# Editing a helical minibinder against RecX

The binder covered a mixed surface on the regulatory protein RecX from the Bacteroidota/Chlorobiota group. Helices studded with glutamates and hydrophobic side chains lay beside a loop and short strands that offered backbone hydrogen bonds.

Target sequence: MMPFFISMNKIVNIRLKNENYAIIDFESGPSLTVPKMLVYEMGLRKGDELPEEAITALKIENDLHSCENKALDYLARRLHSSMELRRKLMQKGFPKETIEQIVVKMRSLKYLDDRKYAELLVNESINLRHEGTQKIRARLMEKGISKEIIQEVLSIGEVASFEDENIKLIADKKLFTLKKRFTDMKAVTQKLTAYLLSKGFSYQTIRNYLRNTDQDSDLDGD

Starting binder, 64 residues: MADSREVAERLKKFLEEHAEELEEIYGPRTFEQFQKLFRILERGGDDELIRILFEALRRELRRR

Here is the predicted structure of the unmutated complex.
Amino acid sequence: MMPFFISMNKIVNIRLKNENYAIIDFESGPSLTVPKMLVYEMGLRKGDELPEEAITALKIENDLHSCENKALDYLARRLHSSMELRRKLMQKGFPKETIEQIVVKMRSLKYLDDRKYAELLVNESINLRHEGTQKIRARLMEKGISKEIIQEVLSIGEVASFEDENIKLIADKKLFTLKKRFTDMKAVTQKLTAYLLSKGFSYQTIRNYLRNTDQDSDLDGD
Amino acid sequence: MADSREVAERLKKFLEEHAEELEEIYGPRTFEQFQKLFRILERGGDDELIRILFEALRRELRRR
């Protein structure tokens, strides 16, 4: 396990990639893409020999810089969960260690905030999508939100109270549509129940809706 | 543990203290490029990379 700290590698070429980047070709091993400014700052030239440890440090620094720029590009467009950003950066081919450092940095800078992300997702699910708690929980889990944050955001702001109101909004509309197509109220109720389950409402919430809807219909029968 | 300033300051002192030995091992041009790399890493706050470089240089001196 003795390290190879005196192993040197020779720069055999430095070539332009584009207006901002250069490629360093070494006598052995893979080429390294670096910012042009780094070449000038270090004074790198064809024929220079660098220890492998320095080449490794340059590669990791460039991966960190590129990964950070890409993360900032994603986050400038919209908020992401930590897992969502991690997945996108992995798809771009960044090393796992690099990605984890950038995710930690983005959290420290407040550009990632899983609690705020979860709060916004819950608000959208309740107020725009009119979904039940079970589907909201599944969405949060899919986005990698921790169990602790999920528990907190679903217990705040009377989410259970919104479920009873939300079911009425979408169930009344669906019931109206089903009654146009089917005359058998048993079939209508069965299809409505399946629909509401798919939207994330609990059996208890669905039962309460059905009881209240029957009661309201009775009141209309003057 | 050690904050980024402390790690960077320790490496800076190490490079100054052992400059002649490190120049002899790597040559003056390569040693100068090490110093420039250190400044780049310090400016970026890359403590883990500074620590890796520091450990490699310490091991090289211990071999002597």

The binder's second helix supplied most of the starting contacts. Its R29 and Q33 bonded to target G43 and D48, while its L37 rested among target M42, A54 and L58. All structures and binding effects here came from computation, not measurement.

Each design was made from the best design so far, and its edits were carried forward only if it ranked better. Residues belong to the binder unless marked as the target's.

## Design 1: F34I and E48R

F34, in helix 2, lay against target P51 and A54, while E48, in helix 3, grazed target Q101. With isoleucine and arginine in their places, predicted binding improved, and both edits were kept. I34 retained the contact with target P51, R48 formed a salt bridge with target E97, and R59 gained one with target E53. Better charge pairing may have helped, although neither edit was tested alone.

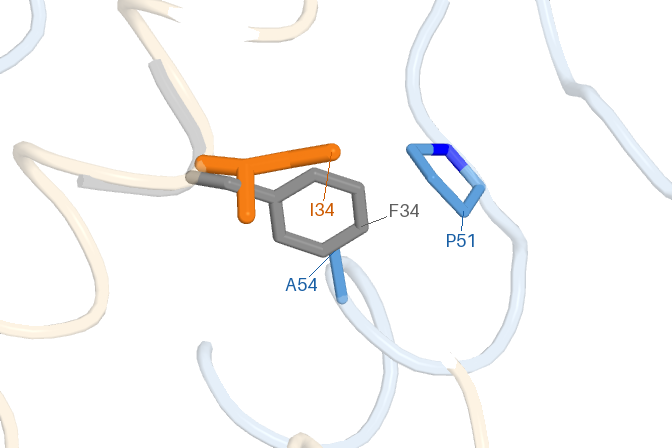
F34I beside target P51 and A54, with the old side chain gray, the new one orange and target residues blue. Only one of the repeated predictions is pictured each time, with dashes for its possible hydrogen bonds; a bond that most other predictions lack is treated as absent in the text.

## Design 2: K36E and L37I

Both K36 and L37 touched target M42, and L37 also reached target A54 and L58. Computed binding went down sharply, and the binder could no longer be placed reliably. Glutamate may have been repelled by this acidic surface, or isoleucine, which branches nearer the backbone than leucine, may have fitted the hydrophobic patch poorly.

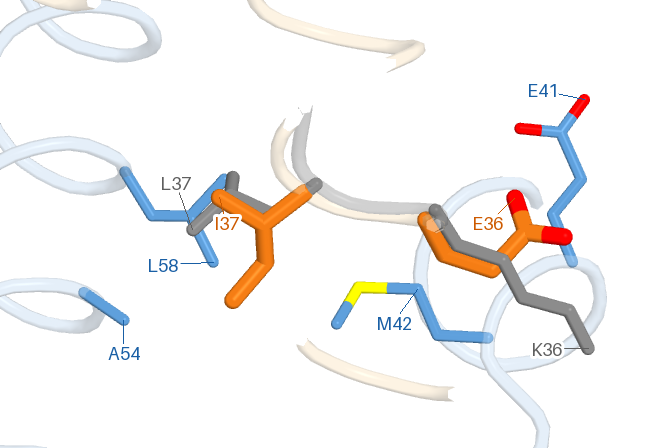
L37I and K36E with target E41, M42, A54 and L58.

## Design 3: I40Y and A56Y

Tyrosines replaced I40, which met target L38, E41 and M42, and A56, which met target E53. The design ranked far worse. No dependable model of the complex emerged, so crowding by one or both large rings was only a plausible explanation.

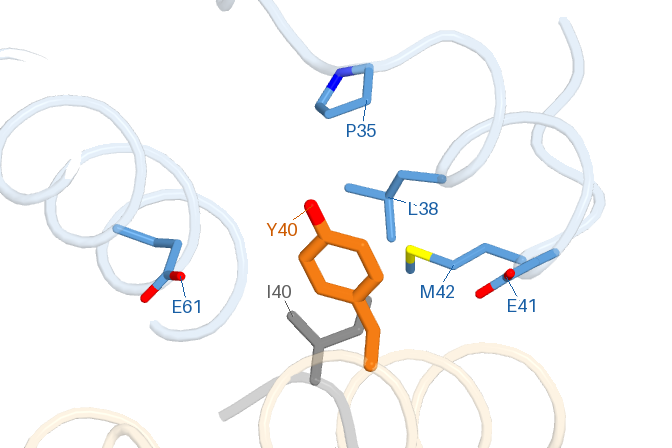
I40Y with target P35, L38, E41, M42 and E61.

## Design 4: Y26I and L41M

Y26, in helix 1, covered target I6, M8 and P51, and L41 leaned on target E61. Editing both brought a predicted loss. I26 made no lasting contact, and M41 only brushed target A57 and E61. Weaker packing at either position could have been responsible.

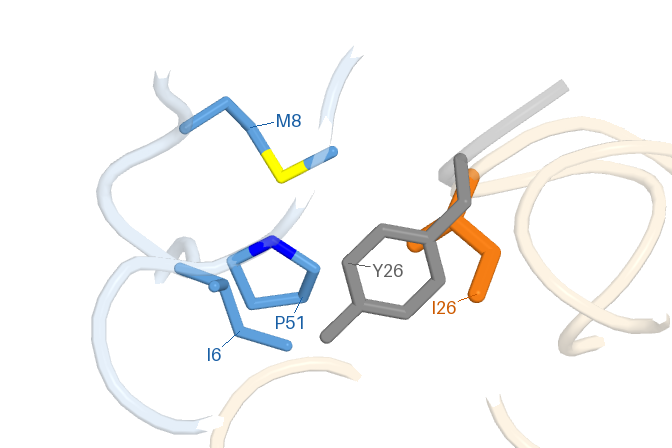
Y26I with target I6, M8 and P51.

## Design 5: I34V and R59Q

These edits shortened I34, which touched target P51, and neutralized R59, which paired with target E53. Predicted binding was reduced. V34 still reached the proline, but the salt bridge disappeared and D46 sat near the like-charged target E61. Poorer electrostatics was a likely cause, though the smaller valine may have contributed.

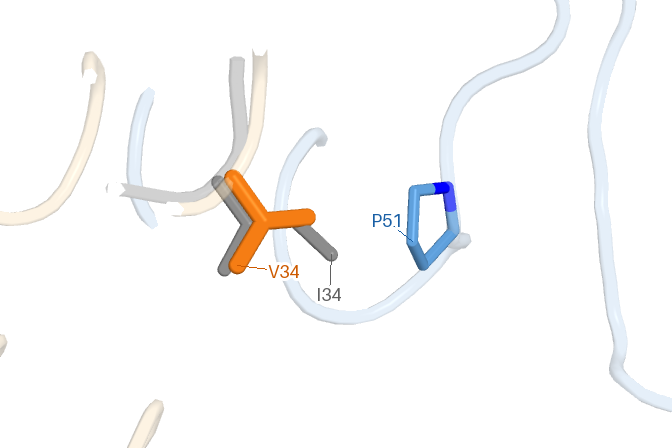
I34V beside target P51.

## Design 6: R29A and L49V

R29 made a salt bridge with target D48, hydrogen-bonded to the backbone of target G43 and lay along target R45. L49, in helix 3, contacted target I60 and E61. With both shortened, the binder was predicted to bind far worse and had no reliable placement. Alanine could form none of arginine's side-chain bonds, but this design alone could not separate the edits.

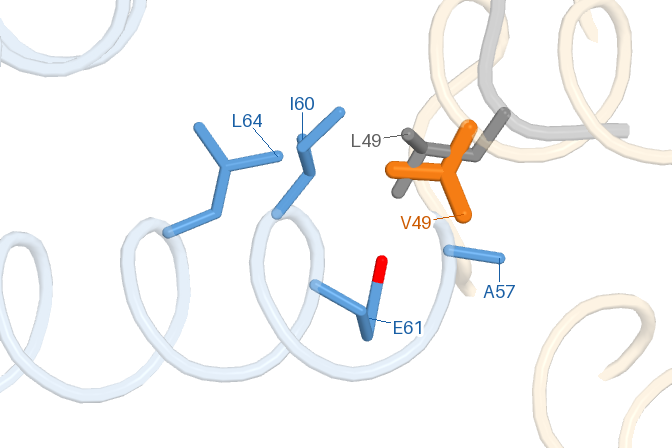
L49V with target A57, I60, E61 and L64.

## Design 7: L49V

L49, against target I60 and E61, now became valine with R29 left intact. Computed binding went up, and the edit was kept. V49 settled against target A57 and I60, where its compact shape may have fitted more comfortably. The result pointed to R29A as the source of the preceding loss.

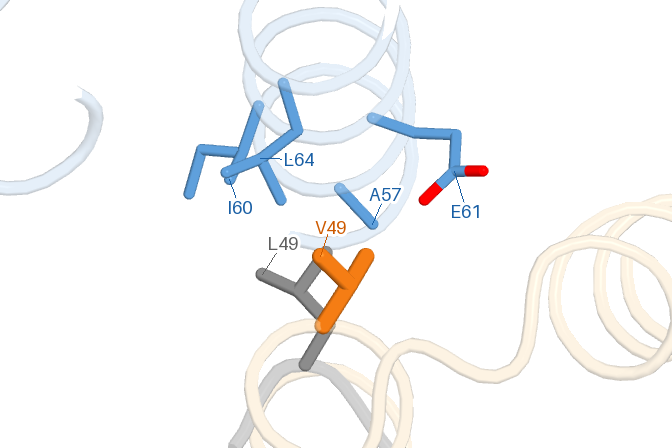
The single edit L49V near target A57, I60, E61 and L64.

## Design 8: G44K and D46R

G44, at the end of helix 2, scarcely reached target E61. The loop residue D46 touched target L64 and hydrogen-bonded to target Q101, but held its negative charge near target E61. The design ranked better, and both edits were carried forward.

K44 formed a salt bridge with target E61 and a hydrogen bond with target H65. R46 bridged to target E61 and E68 while resting on target L64. Together, the edits probably turned repulsion into attraction, outweighing the closeness of R46 to the positive target K105.

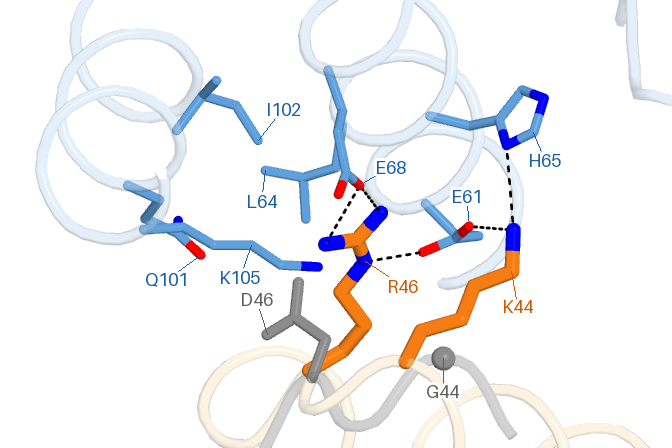
D46R and G44K with target residues including E61, L64, H65, E68 and K105.

## Design 9: R29K and L37A

Lysine replaced R29, the partner of target G43 and D48, and alanine replaced L37 among target M42, A54 and L58. A large predicted loss followed, with no trustworthy arrangement of the complex. Lysine kept the charge but lacked arginine's forked hydrogen-bonding group, while alanine removed most of the hydrophobic side chain. Either change could have undermined the interface.

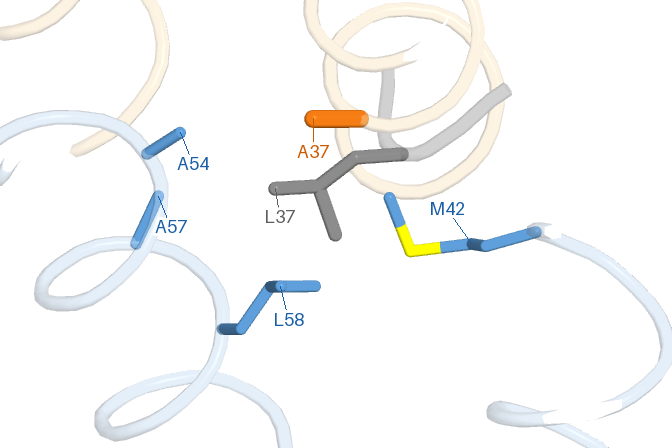
L37A with target M42, A54, A57 and L58.

## Design 10: A2E

A2, near the amino terminus, had no stable contact with the target. Predicted binding was unchanged. The glutamate also found no partner, presumably lying too far away for its charge to matter.

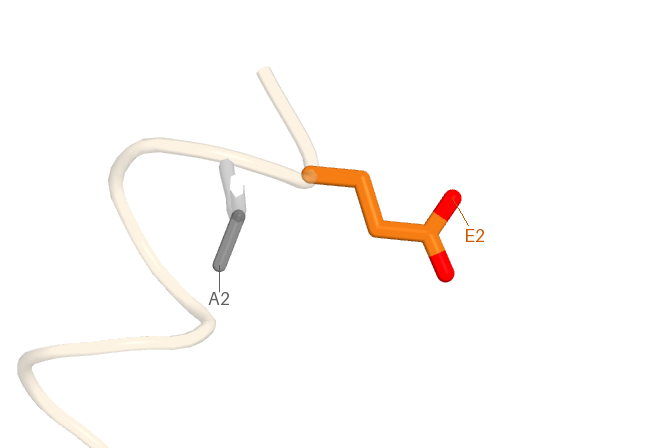
A2E, with the earlier binder overlaid on the new pose and no target residue close enough to draw.

## Design 11: R64F

The terminal R64, which did not engage the target steadily, became phenylalanine. The design ranked about level with the best design so far. F64 reached target F4 and Y26 gained a hydrogen bond to target E53, while T30 replaced I34 against target P51. A contact at a potentially mobile chain end may have been worth little.

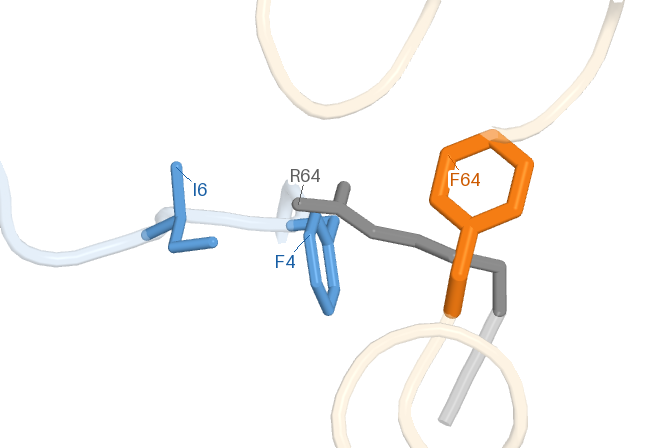
R64F near target F4 and I6.

## Design 12: S4P

S4, early in helix 1, made no persistent target contact. Computed binding held about steady. P4 likewise stayed off the interface, and proline is often tolerated in a helix's first turn.

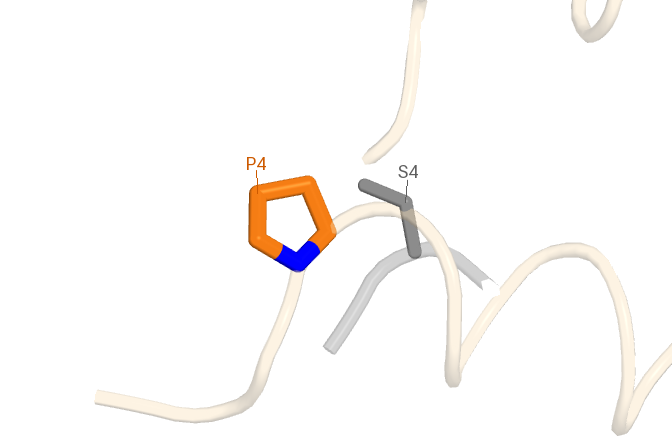
S4P, with no target residue close enough to draw.

## Design 13: K36R and I40A

K36 rested on target M42, and I40 by now lay against target E41. Editing them gave no clear predicted gain or loss. R36 touched both target residues, whereas A40 only skimmed target L38 and E41. Position 40 apparently did not need bulk, unless the arginine compensated for its removal.

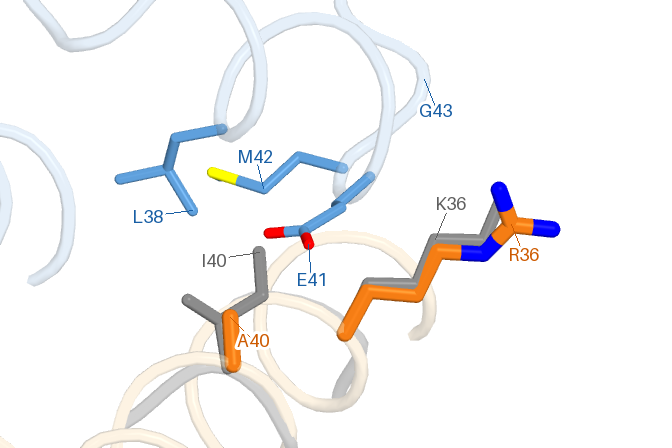
K36R and I40A with target L38, E41, M42 and G43.

## Design 14: E23R

This edit reversed the charge of E23, a helix 1 residue without a regular target partner. Predicted binding stayed about the same. R23 gained no partner either, suggesting that added positive charge did little away from the target's acidic groups.

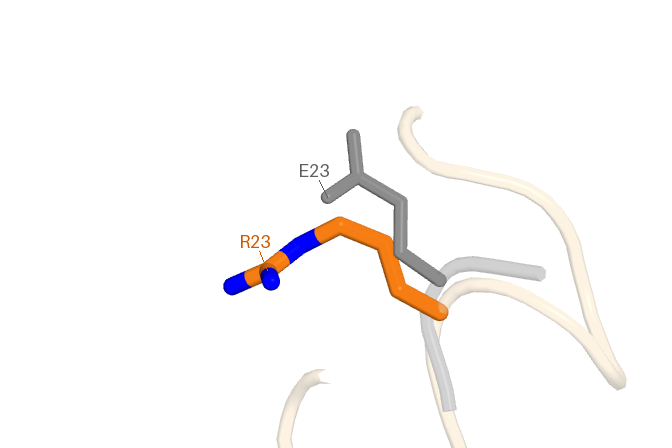
E23R, with no target residue within drawing range.

## Design 15: E42K and E60A

E42 had no steady contact, while E60, in helix 3, sat near the like-charged target E53. The design was predicted to bind about as well as before. K42 stayed unengaged and A60 touched target I6. Elsewhere, R48 paired with target E97 but left target Q101, and L53 left target E53, so small effects may have cancelled.

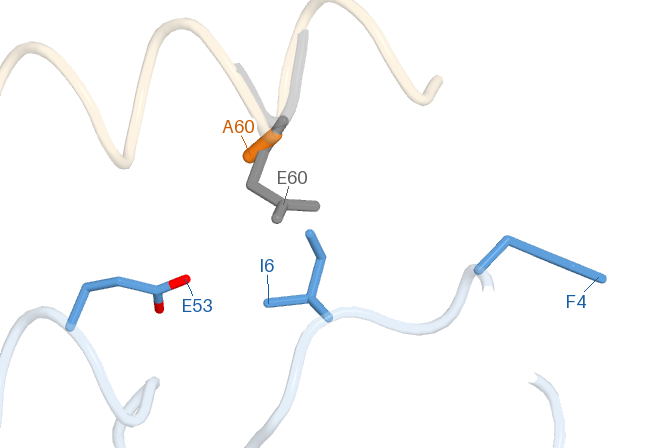
E60A with target F4, I6 and E53.

## Design 16: R46A and E60A

Alanines replaced R46, which bridged to target E61 and E68, and E60, near target E53. Computed binding went down. A46 hardly reached target E61, A60 had no lasting contact, and K44 lost its hydrogen bond to target H65. Because E60A had been tolerated alongside E42K, removing the arginine was the likelier cause.

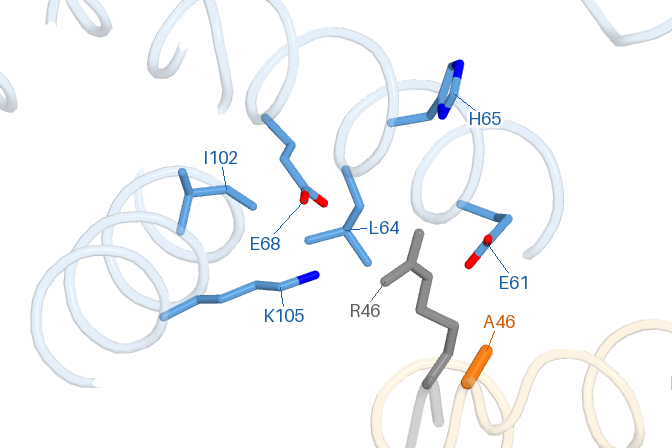
R46A with target E61, L64, H65, E68, I102 and K105.

## Design 17: Y26V and R48K

Y26 lay on target P51, and R48 on target Q101. The edited design ranked worse. K48 preserved its contact, but V26 only grazed target I6, M8 and P51. As with Y26I, a smaller branched residue seemed unable to replace the ring, although neither edit was isolated.

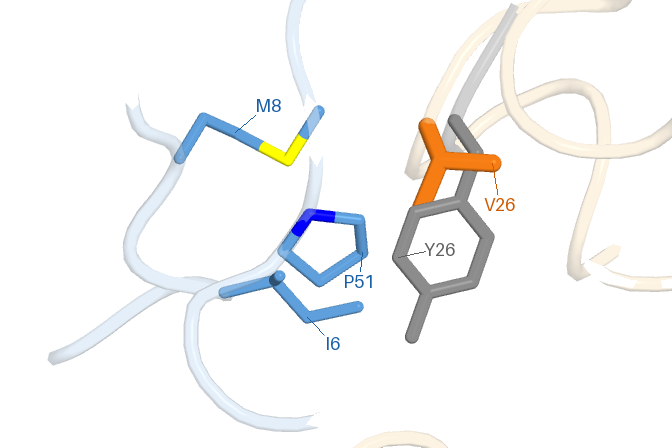
Y26V with target I6, M8 and P51.

## The accumulated edits: F34I, G44K, D46R, E48R and L49V

Design 8 was the best overall and was predicted to bind far better than the starting binder, with a confidently modelled interface.

Final sequence: MADSREVAERLKKFLEEHAEELEEIYGPRTFEQIQKLFRILERKGRDRVIRILFEALRRELRRR

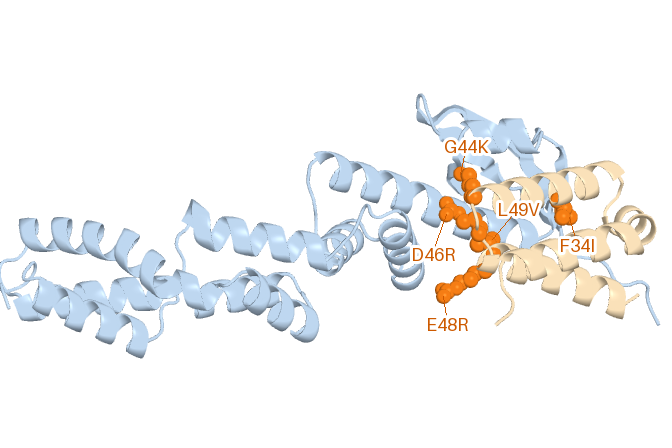
The final complex, with the target pale blue, the binder pale orange and side chains that differ from the start as orange spheres.

## What this target wanted from a binder

The predictions favored an interface centered on helix 2, with arginine at 29 bonding to target G43 and D48, supported by the unedited Q33. They also favored leucine at 37 on the hydrophobic patch and tyrosine at 26 over target P51, though both preferences were inferred from paired edits. Compact valine suited position 49, and positive side chains at 44 and 46 suited the region of target E61 and E68. I34 and R48 were favored as a pair.

The changes to avoid, by these predictions, were replacing R29 or L37, shrinking Y26 or R46, and placing tyrosines at both 40 and 56. Edits near the chain ends and positive charges away from the interface brought no predicted gain.